Researcher: The target is bacterial Protease I: MDQPLAGKSIAILVANGFEELEMTEPQRALLKTGATLRTISPEQGLVNGWHGKSWGHYFPVDKQVGEVLGADYDMLLLPGGERSVTKLQQSAHTRRIVGHFLDAGKPIAAIDQGIQLLAIPGKLKGRTLAAPEVVRAELEAAGGKISDEALVVDNVTITALGHDELAAFVEQVVKVFSEAAAVRKAA

The starting binder is a 91-residue minibinder: GRRRFSREEKYFARQQILVLRNVLRRRRRRGDDDDEDEEELRGMLRSIAWFYYNYLGDGEESEEEIFERFYNMSEEQLERLLRFFEYVARQ

Structure prediction before any mutation:
């Protein structure tokens, strides 16, 4: 397919301090698929990335996290960044949005510290994930099974440990999201 | 000339329109004089310079040189830059 994700919308959930490349690299690849991308954040107007060892660039917030229903989006991307994930974990809206995607069986891709967000709704039963050791107990308590692999694709759920897996993560995001979209069209 | 812009270039141009509007809004306000406000203004201009460097530049200026040029732009010059980003986004 020339544009396998044309007509599909992807929510990207971040707060200040998100790992910048973990958003922008998937964005670059997903834009080639025809997808509509929306940056969702608790921040007002702009969200500031993290790059290397310091604050990075500013990006617009397309929708406030409180304005969003998971039902408005087809797919969810969860970049890492310790400050970003900490901020997002404090919001009931994160639980609601991630919970919808898990309940609906919709594609989710999480990388780095973003994997922690998958645990919040407590709905990981039946899913196998990559996860950093520091969050293993949290993900297991939510029902997840933790693989020893650095990148795991389980049905439509993609998890990757960090920057070393970023290129492979992006490839799998494009592949898995496109395959999920094609199955729906064939049905 | 006129050049064709990729979907990626148009998308990021649209993002930088919003950042640049924020810069213009801050430059128009009175009493914005603490170091934190200046640090944010510089950060926003670095974001705009980063975009320009990677997508619109001709390779003759470094990212830092573009940042210094943008930081020293007048309000009128920044408004012209905004109109240029709007043009890119519409192509």
């Amino acid at each position: 397919m020339d544009q396998p994700l044309a007509g599909k919308s992807i929510a990207i959930l971040v707060a200040n301090g998100f790992e910048e490349l973990e958003m922008t690299e998937p964005q670059r690849a997903l834009l080639k698929t025809g997808a509509t991308l929306r940056t969702i954040s608790p921040e007002q107007g702009l969200v500031n990335g993290w790059h290397g060892k310091s604050w990075g660039h500013y990006f617009p917030v397309d929708k406030q996290v409180g304005e969003v229903l998971g039902a408005d989006y087809d797919m969810l991307l969860l970049p890492g960044g310790e400050r970003s994930v900490t901020k997002l974990q404090q919001s009931a809206h994160t639980r609601r949005i991630v919970g919808h995607f898990l309940d609906a069986g919709k594609p989710i891709a999480a990388i780095d510290q973003g994997i922690q967000l998958l645990a919040i709704p407590g709905k990981l039963k039946g899913r196998t994930l990559a996860a950093p050791e520091v969050v293993r107990a949290e993900l297991e308590a939510a029902g997840g099974k933790i693989s020893d692999e650095a990148l795991v694709v389980d049905n439509v759920t993609i998890t990757a440990l960090g920057h070393d897996e970023l290129a492979a993560f992006v490839e799998q995001v494009v592949k898995v999201f496109s395959e999920a979209a094609a199955v729906r069209k064939a049905a | 000339g006129r050049r064709r812009f990729s979907r990626e270039e148009k998308y990021f141009a649209r993002q930088q329109i919003l950042v640049l509007r924020n810069v213009l809004r801050r430059r128009r306000r009175r009493g914005d004089d603490d170091d934190e406000d200046e640090e944010e203004l510089r950060g926003m201009l670095r974001s705009i310079a980063w975009f320009y460097y990677n997508y619109l530049g001709d390779g003759e200026e470094s990212e830092e040189e573009i940042f210094e040029r943008f930081y020293n732009m007048s309000e009128e010059q920044l408004e012209r830059l905004l109109r240029f980003f709007e043009y890119v986004a519409r192509q």

Where do they meet?

Modeller: The binder's first helix lies against the target's helical Q27, R28 and L31 and its strand residues L37, L46 and P60. The second helix mainly meets target L46, H57 and Y58. Every structure and outcome here is computed rather than measured.

Researcher: Would swapping the starting design for the W50→V mutant improve predicted binding?

Modeller: No, it is predicted to be a large setback. Binder W50, in the second helix, rests against target H57. With the smaller, greasy valine, the complex cannot be modelled reliably, so the cause is unclear. The starting design stays.

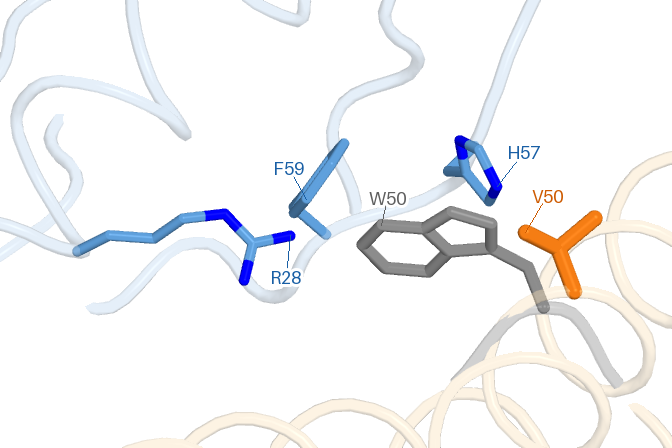
Binder W50→V near target R28, H57 and F59, with the old side chain gray, the new one orange and target residues blue. In every panel, a dashed line is a polar contact in that particular model; the text counts only contacts that most of the models share.

Researcher: How would you characterise the impact of S47→T on the bound state?

Modeller: It is predicted to be stabilised, and this mutant becomes the current lead. Like serine, threonine at this second-helix position touches target H57 and hydrogen-bonds to the backbone of Y58. Binder W50 also gains contact with target F59. The extra methyl group may improve the fit while sparing the hydroxyl.

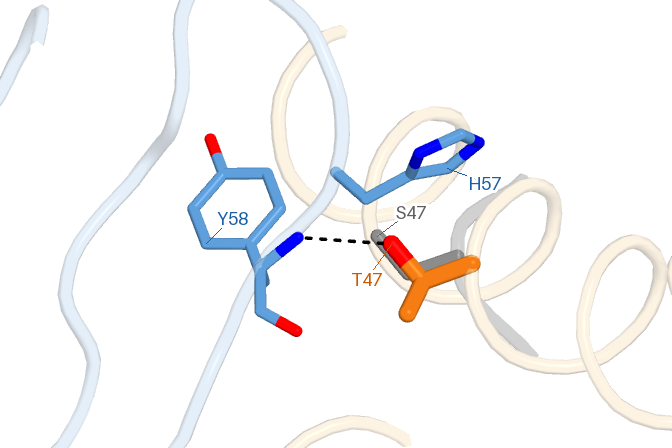
Binder S47→T beside target H57 and Y58.

Researcher: Gain, loss or no change from E8→K?

Modeller: A large predicted loss. Binder E8, in the first helix, forms a salt bridge with target R28 and touches L31. Lysine still reaches R28 but loses both the bridge and L31, and binder W50 parts from target F59. Putting a positive charge beside arginine is the likely problem.

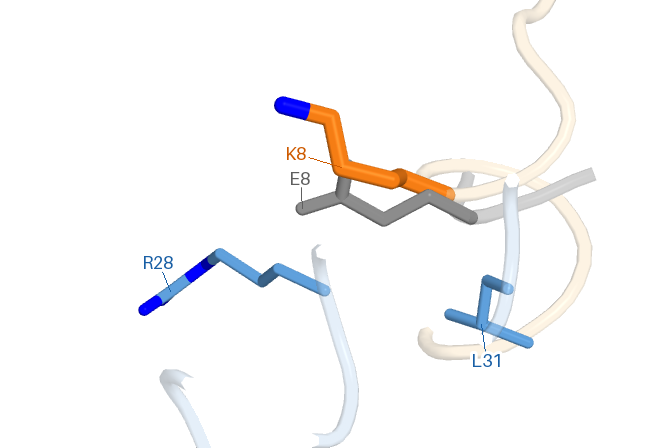
Binder E8→K beside target R28 and L31.

Researcher: If F12→D, T47→N and E63→L were made together, would predicted binding suffer?

Modeller: Yes, severely. In the current lead, F12 in the first helix covers target L31, T47 bonds to the target Y58 backbone, and E63 in the third helix grazes target H57. The mutant has no dependable bound model. Aspartate may suit the leucine surface poorly, and asparagine may miss the backbone bond, but the changes cannot be separated.

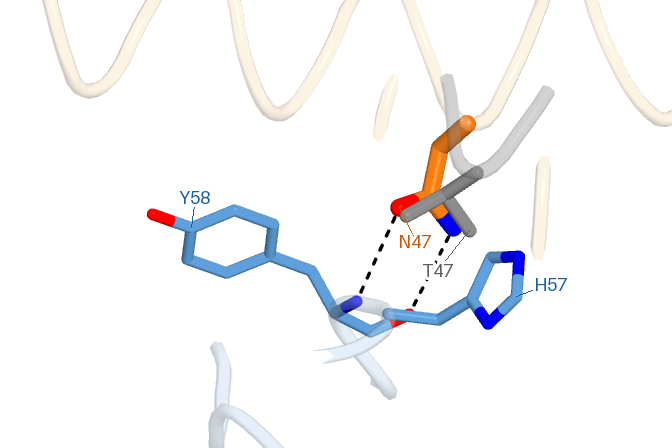
Binder T47→N beside target H57 and Y58.

Researcher: Does G43→V help or hurt?

Modeller: It is predicted to hurt badly. Binder G43, in the second helix, only brushes target Y58. Valine presses against that ring, but binder N22 and M44 both lose target L46. The added side chain may act as a wedge, making one contact at the expense of others.

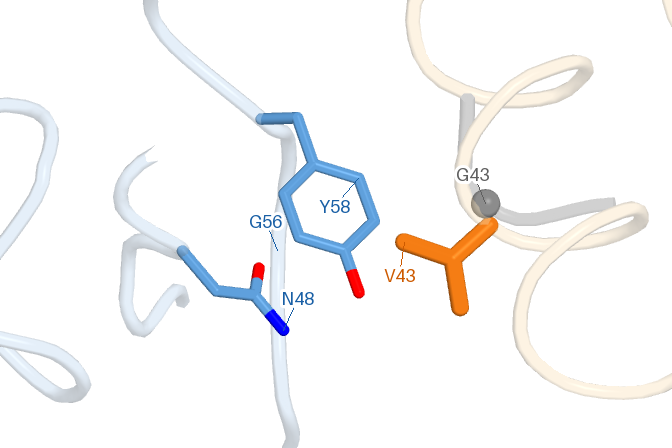
Binder G43→V near target N48, G56 and Y58.

Researcher: Could Y11→E with G43→L weaken the modelled interaction?

Modeller: Yes, it likely weakens it greatly. Binder Y11, in the first helix, spans target L31 and L37, whereas glutamate keeps only L31. The new leucine meets target Y58. Binder L18 gains target L46, and binder R14 pairs with target D62 but also nears the like-charged R38. A charge on a hydrophobic patch and bulk at position 43 could both contribute.

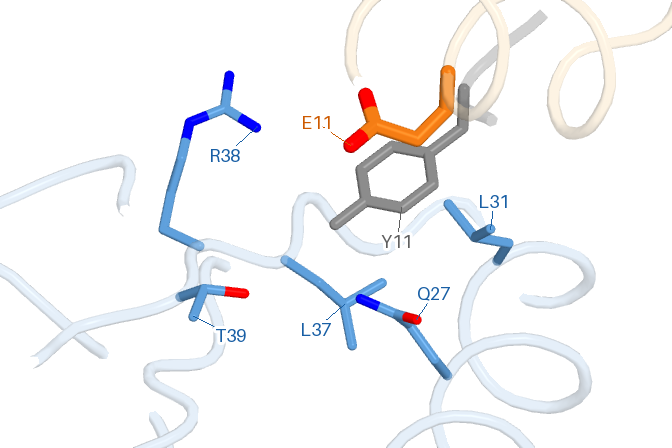
Binder Y11→E near target Q27, L31 and L37.

Researcher: Would replacing the current lead with the E8→Q, E63→V mutant be an improvement?

Modeller: No, the prediction is a major setback. Glutamine keeps contact with target R28 and L31 and hydrogen-bonds to the R28 backbone, but cannot form the salt bridge. Valine gives up the faint contact with target H57, and binder W50 loses target F59. This fits a need for negative charge at position 8, though the second change clouds that inference.

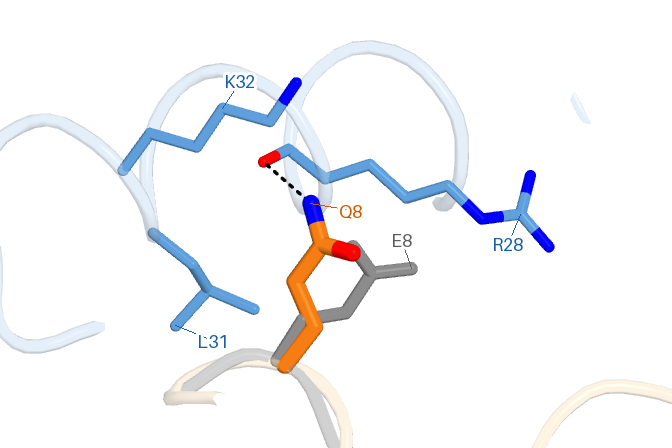
Binder E8→Q near target R28, L31 and K32.

Researcher: What do R7→V, V19→M and G43→T together do to the bound state?

Modeller: They are predicted to destabilise it strongly. In the first helix, R7 hydrogen-bonds to the target L31 backbone and touches G34, while valine just leans on L31. Methionine at 19 turns glancing contacts with target L46 and Y58 into firm ones, and threonine at 43 also meets Y58. However, binder N22 loses target L46 and binder W50 loses target F59. The missing bond or crowding around Y58 could be responsible.

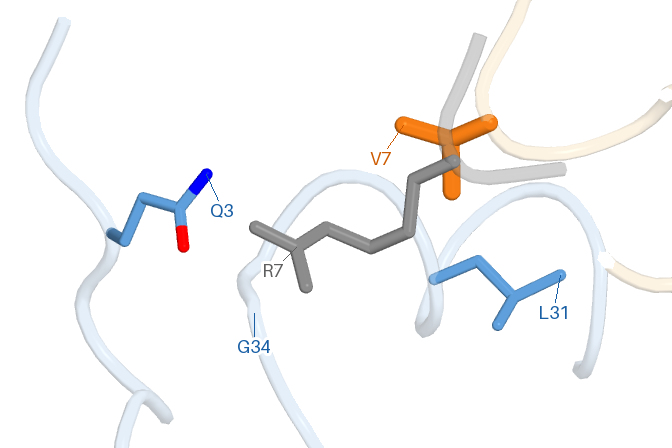
Binder R7→V near target Q3, L31 and G34.

Researcher: Gain, loss or no change from N22→F, E40→W and T47→L?

Modeller: A heavy loss is predicted. Binder N22, in the first helix, touches target L46, and E40, in the second, skims target Y58. All three replacements are larger and more hydrophobic, and no credible complex emerges. Leucine lacks the hydroxyl for T47's bond to the target backbone, but either new ring might also fit poorly.

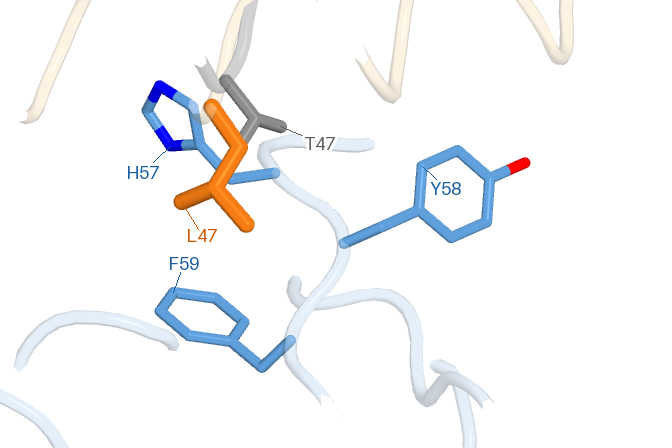
Binder T47→L near target H57, Y58 and F59.

Researcher: With Y11→F and N22→H, would binding be expected to suffer?

Modeller: No, it is predicted to improve, making this the current lead. Phenylalanine keeps tyrosine's contacts with target L31 and L37 and adds close contact with Q27. Histidine keeps target L46 and reaches the neighbouring G45. Both rings may sit more snugly than their predecessors, though neither can be credited alone.

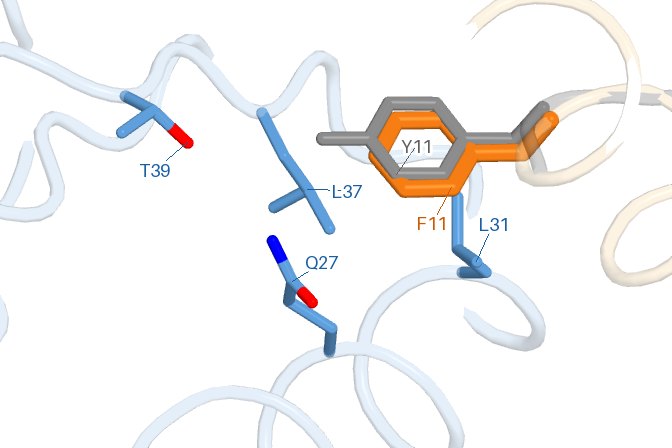
Binder Y11→F near target Q27, L31 and L37.

Researcher: Does W50→T help or hurt?

Modeller: Neither, in the prediction, so the current lead keeps tryptophan. Threonine gives up target F59 but still touches H57 and adds a hydrogen bond to it. Binder R7 loses some contact with target L31. The new bond may offset the missing ring. Similarly sized valine could not make that bond, although its poor result comes from the starting design.

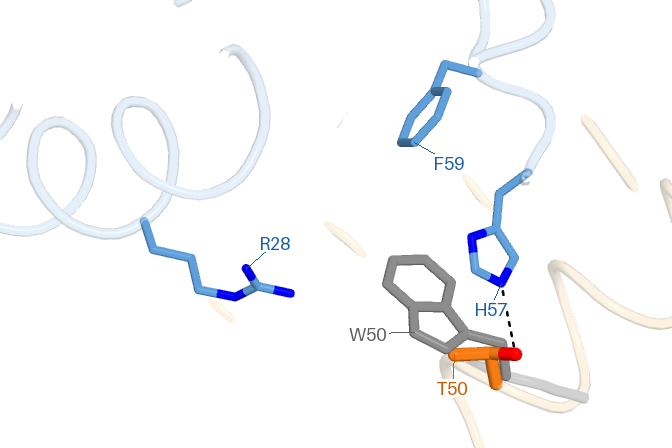
Binder W50→T near target R28, H57 and F59.

Researcher: Could S62→T weaken the predicted interaction?

Modeller: Unlikely; it is expected to stay similar. Binder position 62 lies in a loop, and neither side chain makes lasting contact with the target, so the extra methyl probably has little to act on. Serine stays.

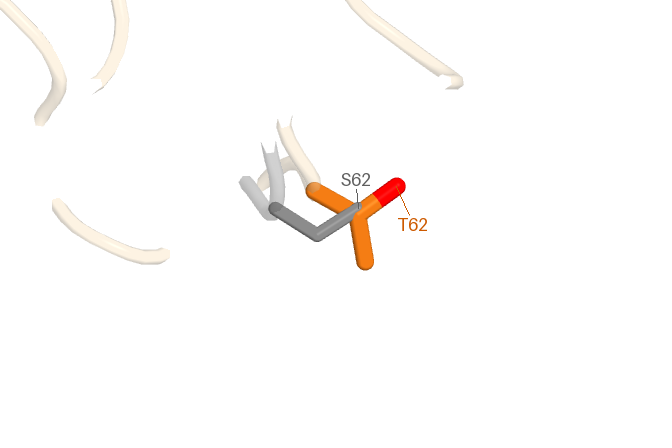
Binder S62→T, with no target residue close enough to be drawn.

Researcher: Would the G43→M mutant improve on the current lead?

Modeller: No, it is a predicted setback. Where glycine scarcely reaches target Y58, methionine lies against both Y58 and W55. Methionine usually suits aromatic neighbours, so these contacts do not explain the decline. There may be too little room for a side chain.

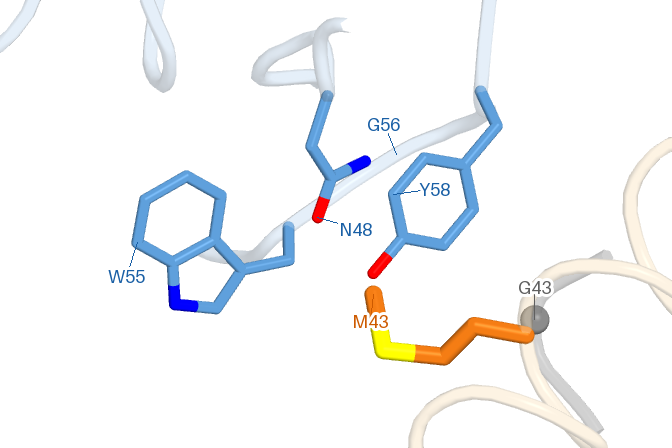
Binder G43→M near target W55, G56 and Y58.

Researcher: How does the bound state respond to G43→R with Y53→K?

Modeller: It is much less stable in the prediction. Arginine reaches target W55 and Y58, but binder M44 loses target L46, and binder R7 loses its bond to the target L31 backbone. Position 53, in the second helix, has no persistent target contact before or after. Bulk at 43 is the likelier cause, though losing tyrosine could affect the binder's own fold.

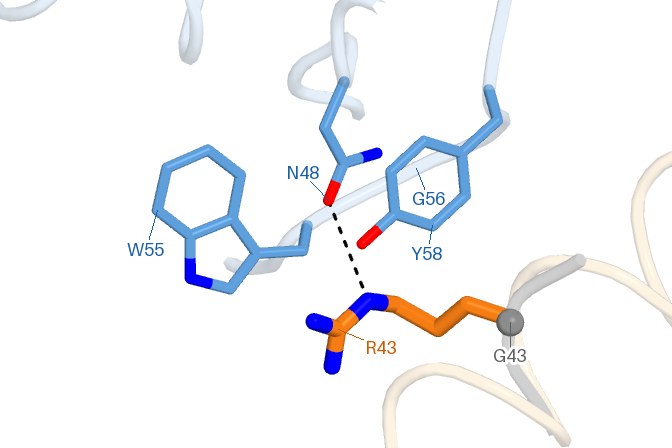
Binder G43→R near target W55, G56 and Y58.

Researcher: Gain, loss or no change from E8→K, F12→H and R46→K?

Modeller: A large predicted loss. In the current lead, E8 and F12 both touch target R28, with E8 forming the salt bridge. Neither replacement holds on to the target. Position 46, in the second helix, grazes target H57 either way. Binder R7, F11 and W50 also lose contacts with target L31, L37 and F59, respectively. Since E8→K fares badly alone, the charge reversal may be explanation enough.

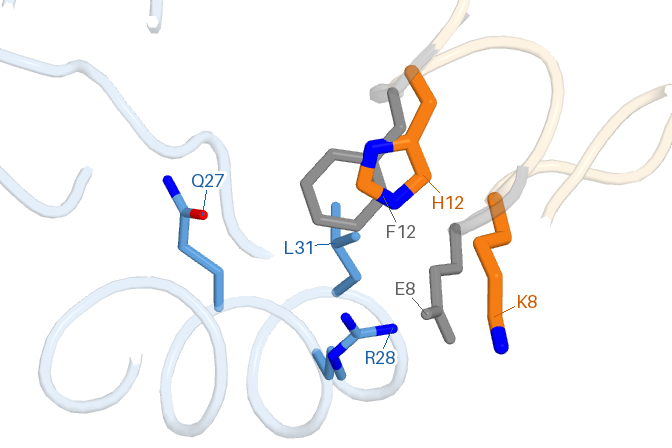
Binder E8→K and F12→H near target Q27, R28 and L31.

Researcher: If L18→I, W50→S and E75→D were made, would predicted binding suffer?

Modeller: No, it is expected to improve, and this mutant becomes the current lead. Isoleucine in the first helix rests on target P60, as leucine does. Serine keeps target H57 but gives up F59. Position 75, in the fourth helix, stays clear of the target. These contacts do not account for the gain, but they suggest that the ring at position 50 is dispensable here.

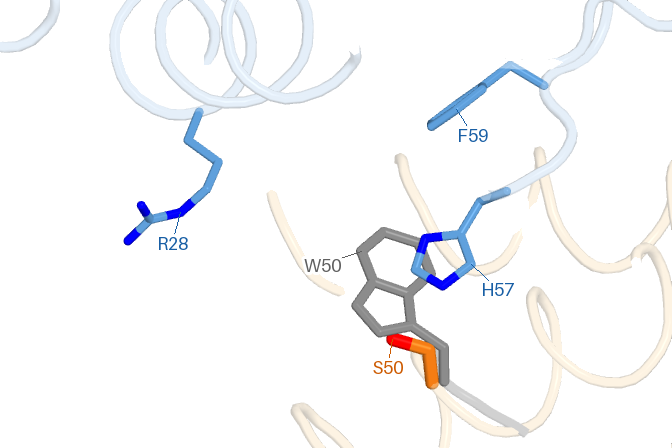
Binder W50→S near target R28, H57 and F59.

Researcher: Which design is best overall?

Modeller: That last mutant, which carries Y11→F, L18→I, N22→H, S47→T, W50→S and E75→D. It is predicted to bind far better than the starting design, with a confidently modelled interface.

Its sequence is: GRRRFSREEKFFARQQIIVLRHVLRRRRRRGDDDDEDEEELRGMLRTIASFYYNYLGDGEESEEEIFERFYNMSDEQLERLLRFFEYVARQ

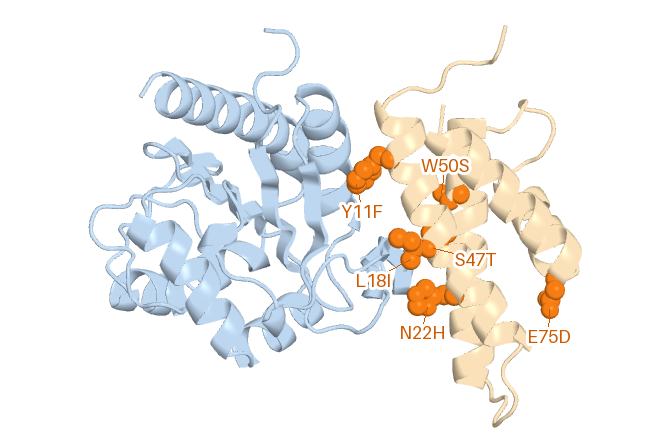
The final complex, with the target pale blue, the binder pale orange and side chains that differ from the start as orange spheres.

Researcher: What does this target want from a binder?

Modeller: On the first helix, the predictions favour a negative charge at position 8 facing target R28, and an aromatic ring at 11 over target L31 and L37. The best design also has R7 bonding to the target L31 backbone, F12 against target R28, Q15 and I18 against target P60, and H22 beside target G45 and L46.

On the second helix, they favour threonine at 47, bonding to the target Y58 backbone, with M44 lying across target L46 and Y58. Position 50, facing target H57, accepts tryptophan or a small hydroxyl-bearing side chain.

The predictions argue against lysine at 8 and valine at 50 and, less certainly, against acidic residues at 11 and 12 or losing the hydroxyl at 47. They favour keeping glycine at 43, since every mutant with a side chain there fares worse despite closer contact with target Y58.